# Fitting an antibody Fv to a helical face of an anti-sigma F factor antagonist

A surface that mixes charged and nonpolar side chains poses a double problem: a binder has to cover the greasy parts while compensating any charges that it shields from water. The mostly helical site on this target, the anti-sigma F factor antagonist from Alicyclobacillaceae, was such a surface, with arginines and carboxylates alongside leucine, valine and phenylalanine.

Target sequence: MPVNSRYENGVLVISLQGELDHHAVEKIRDDIEAQLAKTDYQGLVMSFRNIEFMDSSGLGLILGRFRSISQHGGQMALCEVGPSLKKLFEMSGLLKVLPLYEAEDLAVKAVKGA

Starting antibody Fv, heavy and light variable domains: VH: EVQLQESGAELMKPGASVKISCKATGYTFKNSISEWIKQRPGHSLEWIGEIWLSYGFAYYNEKVKGKVTFTADASSNTAYMQLSSLTSEDSAVYYCARVIKLDIYWGQGTTLTVSS VL: DIELTQSPATLSVTPGDSVSLSCRASQSASNYLHWYQQKSHESPRLLIKYTSELASGIPSRFSGSGSGTDFTLSINSVETEDFGVYFCQQDYDYPLTFGGGTKLDIK

Residues were numbered sequentially along each chain, without an antibody numbering scheme. All structures and binding effects were predicted by computation, and none was measured in an experiment.

In the starting model, target Arg67 formed salt bridges with heavy-chain Glu35 and Glu50 and light-chain Asp91. Aromatic residues of CDR-H2 covered target Leu63, Phe66, Gly93 and Val97, while CDR-L1 and CDR-L3 met target Arg29.

## CDR-L3 and the target's arginines

The first candidate combined light-chain D91E and Y92D, and its predicted recognition of the target was poorer than that of the starting design. Light-chain Glu91 kept the salt bridge to target Arg67, added packing against it and hydrogen-bonded to target Gln71. Light-chain Tyr92 had rested against target Arg29 and Arg65. Aspartate kept the backbone hydrogen bond to Arg65 but exchanged the packing for a salt bridge to Arg29, bringing its charge close to target Glu33.

That repulsion may have outweighed the gains, although the two substitutions were not separated. The starting design remained the current lead.

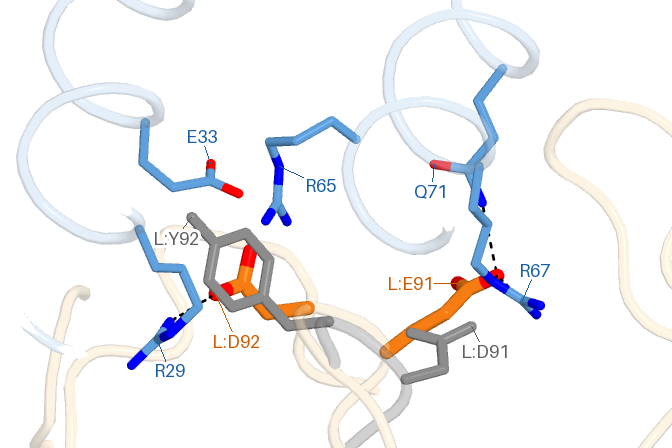
Light-chain Y92D and D91E beside target Arg29, Glu33, Arg65, Arg67 and Gln71, with old side chains in gray, new ones in orange and target residues in blue. Throughout, dashed lines are the polar contacts of just the one model drawn; a bond that most other predictions lack is treated as absent in the text.

## CDR-H2 and the nonpolar patch

Versus the current lead, the heavy-chain A58G candidate was predicted to be the stronger binder. Neither alanine nor glycine at this CDR-H2 position made a lasting contact with the target, so direct contacts did not explain the gain. Glycine allows backbone angles that alanine disfavors, and it may have helped the flanking heavy-chain Phe57 and Tyr59 settle against the target. A58G was carried forward.

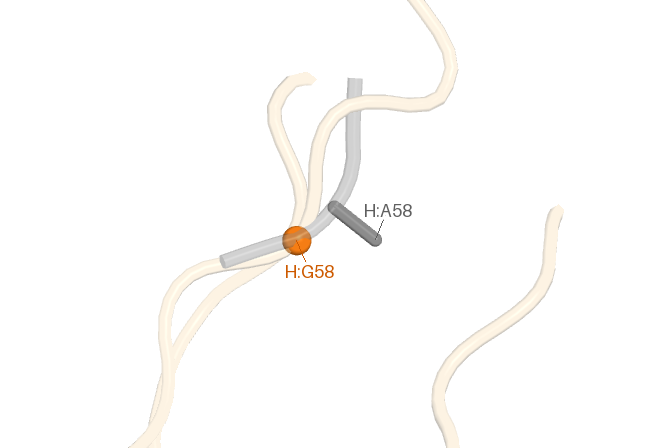
Heavy-chain A58G, with no target residue near enough to be drawn.

The heavy-chain F57L candidate was modelled as binding far less tightly than the current lead. Phe57 had lain across target Leu63, Gly93, Leu94 and Val97. Leucine retained the rest of these but no longer reached Leu94, and a new hydrogen bond from light-chain Tyr32 to target Glu33 did not make up the difference. Since both side chains are hydrophobic, the loss suggested that this patch needed the breadth and flatness of a ring. Phe57 stayed.

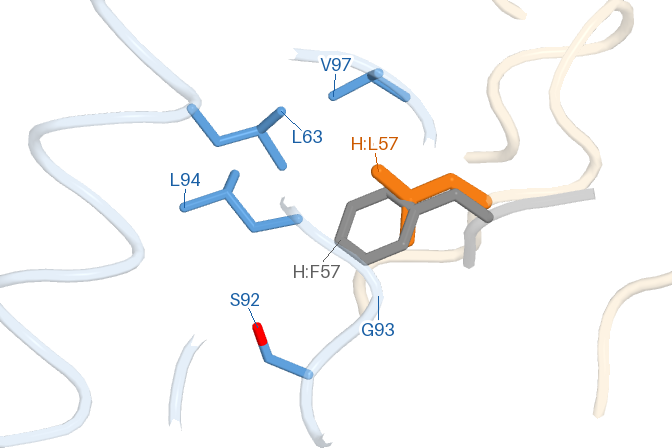
Heavy-chain F57L with target Leu63, Ser92, Gly93, Leu94 and Val97.

The pairing of heavy-chain W52F with light-chain L96F was computed to enhance affinity. In CDR-H2, the smaller Phe52 covered target Leu63, Phe66 and Arg67, as tryptophan had. In CDR-L3, Leu96 had only grazed target Arg67, whereas Phe96 packed against it. Heavy-chain Phe29 and Asn31 also came into contact around target Ser70 and Gln71, while light-chain Gln27 and Tyr50 lost hydrogen bonds to the target.

A smaller ring on one chain and a larger side chain on the other may have reseated the Fv around the arginine, but neither substitution could be credited alone. Both entered the current lead.

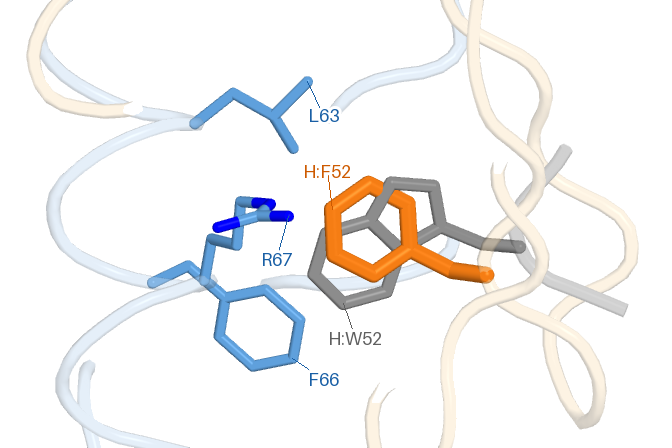
Heavy-chain W52F with target Leu63, Phe66 and Arg67.

In the heavy-chain Y59E candidate, predicted recognition of the target was far poorer than in the current lead. Tyr59 of CDR-H2 had leaned on target Leu63. With glutamate, the complex could not be modelled reliably, so no new contacts could be read. Replacing an aromatic surface with a carboxylate beside a leucine probably removed packing and imposed a desolvation cost. The substitution was dropped.

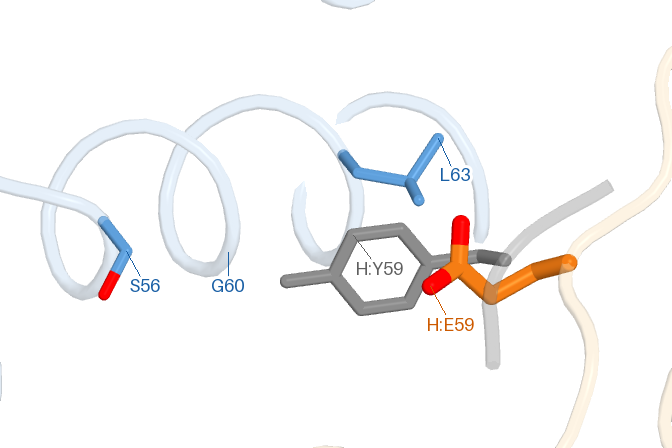
Heavy-chain Y59E with target Ser56, Gly60 and Leu63.

The candidate carrying heavy-chain Y55F and I100F was expected to be a much weaker binder than the current lead. Tyr55 in CDR-H2 had packed against target Phe66 and Val97, and Ile100 in CDR-H3 had just brushed target Gln71. No dependable binding geometry emerged for the variant. The missing hydroxyl, the added bulk in CDR-H3 or both could have been responsible, and neither substitution was kept.

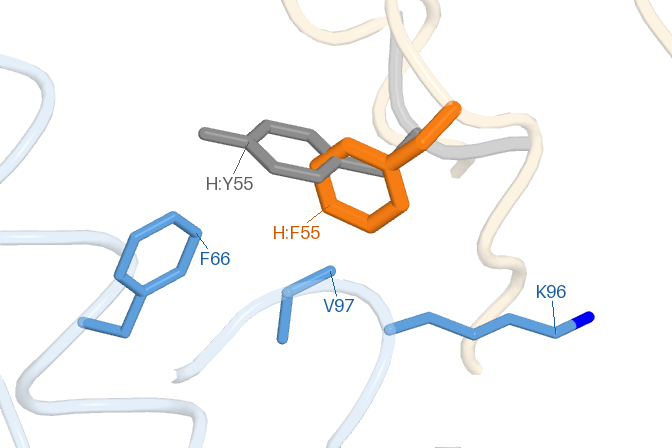
Heavy-chain Y55F, laid onto the earlier design's pose, with target Phe66, Lys96 and Val97.

## The light-chain rim

The light-chain Y92R candidate was predicted to bind about as tightly as the current lead. In that lead, Tyr92 of CDR-L3 lay against target Arg29 and Glu33 and hydrogen-bonded to target Asp30. Arginine formed salt bridges with Asp30 and Glu33, but also sat against the like-charged Arg29, and light-chain Tyr32 lost contacts with target Glu33 and Ser68. Gains and losses appeared to cancel on this strip of mixed charge, and Tyr92 was retained.

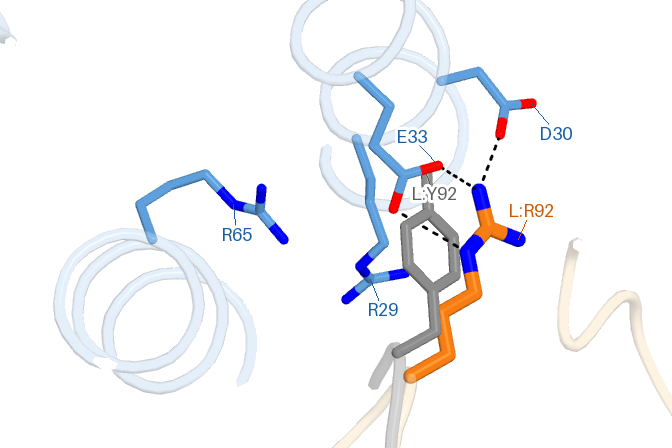
Light-chain Y92R with target Arg29, Asp30, Glu33 and Arg65.

Light-chain N31S was computed to preserve affinity. This CDR-L1 position had no persistent contact with the target as either asparagine or serine, so exchanging one small polar side chain for another presumably left the interface undisturbed. The current lead was unchanged.

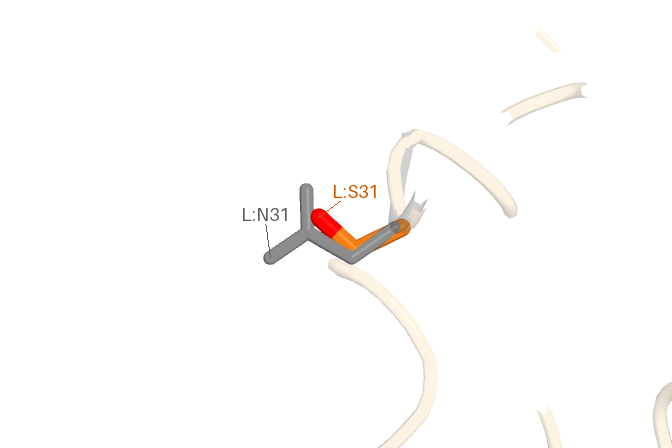
Light-chain N31S, with no target residue close enough to appear.

## The center of the interface

In the heavy-chain E50Y candidate, modelled recognition was far poorer than in the current lead. Glu50 of CDR-H2 had formed a salt bridge with target Arg67, and the tyrosine variant yielded no trustworthy placement on the target. Tyrosine removed a negative charge and added a large ring, so lost charge pairing and crowding were both plausible causes. Glu50 stayed.

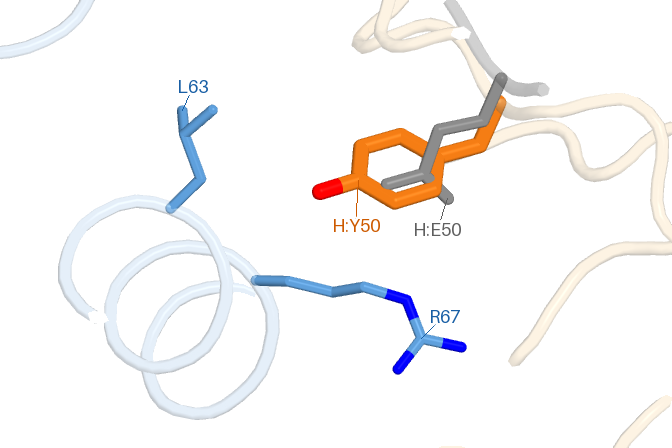
Heavy-chain E50Y with target Leu63 and Arg67.

Heavy-chain F57I together with light-chain F96W gave a predicted binder much weaker than the current lead. Heavy-chain Phe57 had covered target Leu63, Gly93, Leu94 and Val97, and light-chain Phe96 had flanked target Arg67. The new complex was too uncertain for contacts to be assigned. The result echoed F57L, where an aliphatic side chain also replaced the ring, although the bulkier tryptophan could have contributed. Both substitutions were discarded.

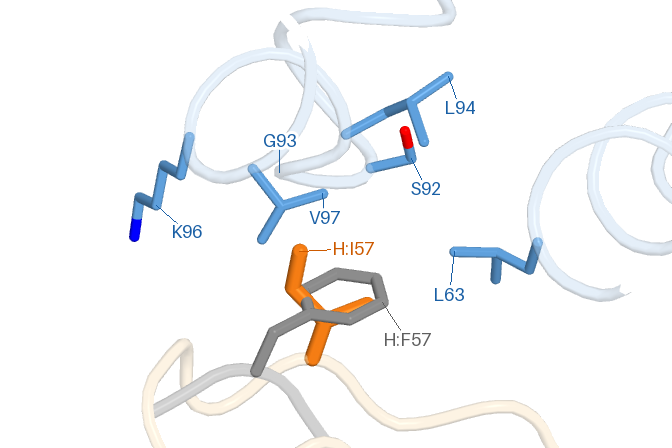
Heavy-chain F57I with target Leu63, Ser92, Gly93, Leu94, Lys96 and Val97.

## CDR-L3 and CDR-H3

The light-chain Y92L candidate was modelled as binding about as tightly as the current lead. Leucine preserved the packing against target Arg29 and Glu33, lost the hydrogen bond to target Asp30 and gained a backbone hydrogen bond to target Arg65. Light-chain Gln27 also regained contacts with target Glu26 and Arg29. Neither the ring nor the hydroxyl of Tyr92 therefore seemed essential, but leucine offered no advantage and was not adopted.

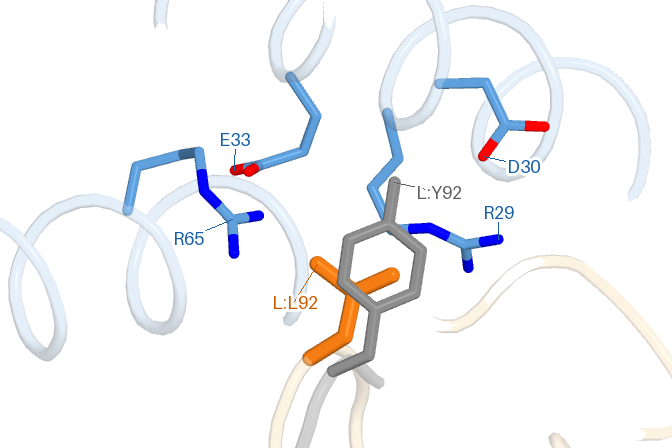
Light-chain Y92L with target Arg29, Asp30, Glu33 and Arg65.

Light-chain F96D was predicted to be affinity-preserving. Where phenylalanine had packed against target Arg67, aspartate formed a salt bridge with it. Heavy-chain Phe29 and Asn31 lost their contacts around target Ser70 and Gln71, while light-chain Gln27 and Tyr32 gained others. Arginine offers both a surface for packing and a charge for pairing, which may explain why such different side chains served equally well. The current lead kept Phe96.

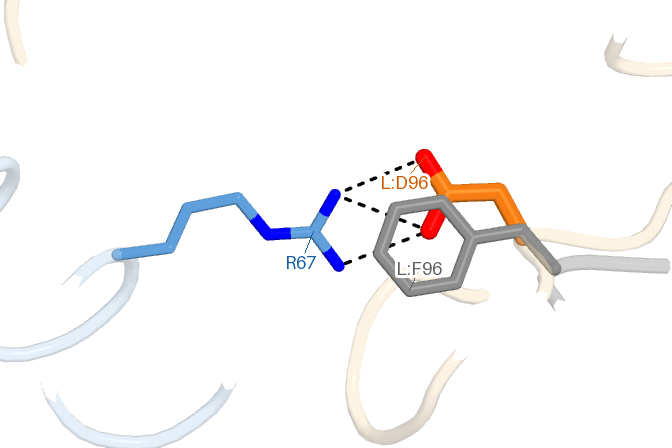
Light-chain F96D with target Arg67.

In the heavy-chain V99Y candidate, computed recognition was far poorer than in the current lead. Val99 of CDR-H3 had packed against target Gln71, whereas tyrosine lay against target Arg67. The backbone hydrogen bonds linking heavy-chain Asn31 and Lys101 to Gln71 disappeared. The large ring probably intruded on an already well-filled space around the arginine and disturbed the neighboring loops. Val99 was retained.

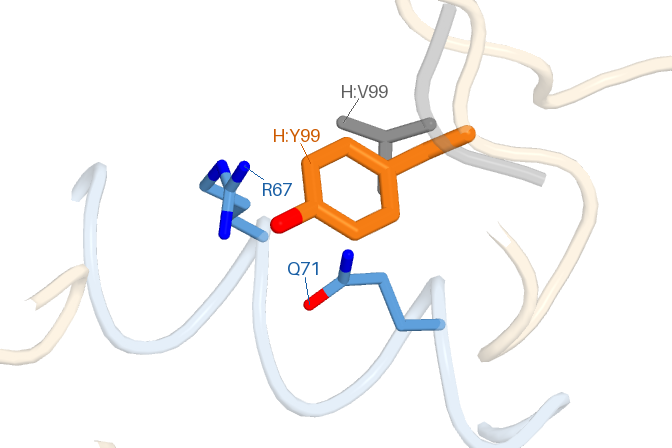
Heavy-chain V99Y with target Arg67 and Gln71.

## The polar edges

Versus the current lead, the light-chain Y32K candidate was expected to be an equally good binder. Tyr32 of CDR-L1 had hydrogen-bonded to target Glu33 and Ser68 and packed against the glutamate. Lysine made only glancing contact with either, and heavy-chain Val99 lost its packing against target Gln71. The tyrosine's hydrogen bonds may have been worth little in competition with water, and placing a positive charge near Glu33 did not produce a salt bridge. The substitution was not carried forward.

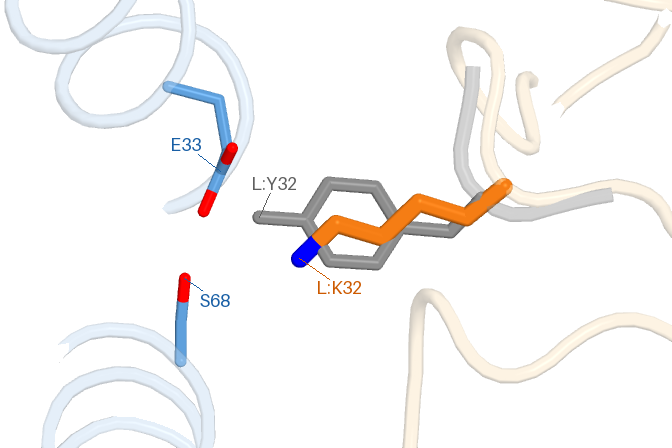
Light-chain Y32K with target Glu33 and Ser68.

The light-chain D93V candidate was predicted to bind more tightly than the current lead. Asp93 of CDR-L3 had both packed against target Arg29 and formed a salt bridge with it, while valine kept only the packing. The contacts alone did not account for the improvement. Possibly the salt bridge had scarcely repaid the cost of desolvating aspartate, or the branched valine steadied the loop. D93V joined the current lead.

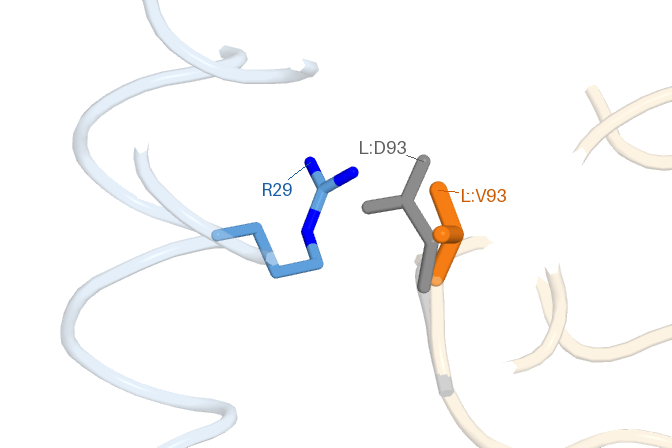
Light-chain D93V with target Arg29.

Heavy-chain N31H was computed to leave affinity about the same. Asn31 of CDR-H1 had touched target Ser70 and made a backbone hydrogen bond to target Gln71, whereas histidine held no stable contact. As with light-chain F96D, these interactions vanished without an evident penalty, suggesting that they contributed little by themselves. Asn31 stayed.

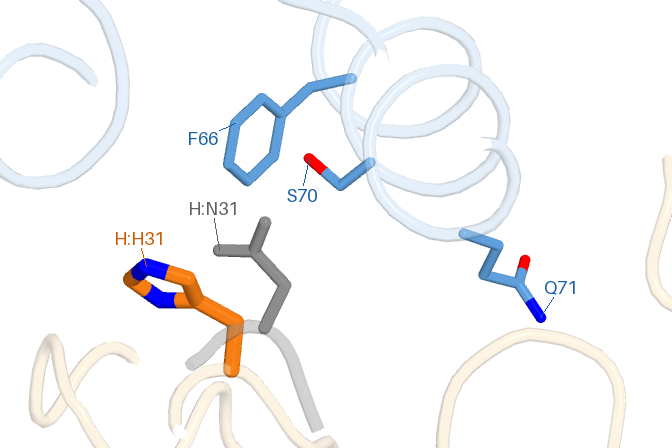
Heavy-chain N31H with target Phe66, Ser70 and Gln71.

## The whole interface

The best design overall carried heavy-chain W52F and A58G with light-chain D93V and L96F. It was predicted to bind far better than the starting Fv, and its interface was modelled with confidence.

Final sequence: VH: EVQLQESGAELMKPGASVKISCKATGYTFKNSISEWIKQRPGHSLEWIGEIFLSYGFGYYNEKVKGKVTFTADASSNTAYMQLSSLTSEDSAVYYCARVIKLDIYWGQGTTLTVSS VL: DIELTQSPATLSVTPGDSVSLSCRASQSASNYLHWYQQKSHESPRLLIKYTSELASGIPSRFSGSGSGTDFTLSINSVETEDFGVYFCQQDYVYPFTFGGGTKLDIK

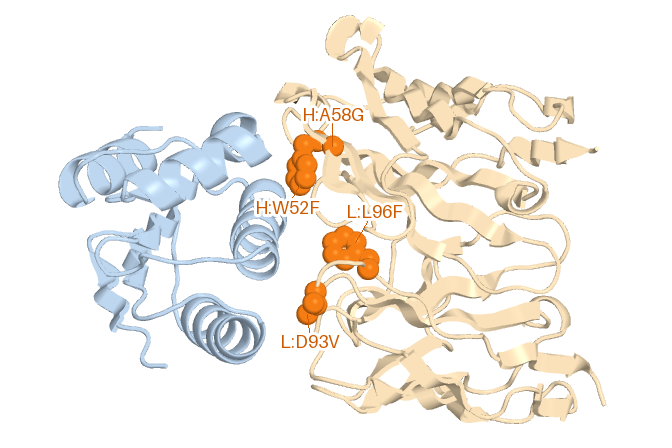
The final complex, with the target in pale blue, the binder in pale orange and side chains that differ from the start as orange spheres.

The predictions favored a binder that enclosed target Arg67 in carboxylates and rings. Heavy-chain Glu35 and Glu50 and light-chain Asp91 supplied the charge, heavy-chain Phe52 supplied packing, and light-chain position 96 accepted either phenylalanine or aspartate. Over the target's Leu63, Phe66, Gly93 and Val97, they favored an aromatic CDR-H2, with heavy-chain Tyr55, Phe57 and Tyr59 and a glycine at position 58. Beside target Gln71, compact heavy-chain Val99 was much preferred to tyrosine.

The edges were more permissive. Light-chain position 92 accepted tyrosine, leucine or arginine, light-chain positions 31 and 32 and heavy-chain position 31 tolerated the substitutions tried, and valine was favored over aspartate at light-chain position 93. Added salt bridges were thus no guarantee of better predicted binding. The changes to avoid were an aliphatic residue in place of heavy-chain Phe57, a carboxylate in place of heavy-chain Tyr59, and a bulky ring in place of heavy-chain Glu50 or Val99. With less certainty, the predictions also argued against placing an acid close to target Glu33.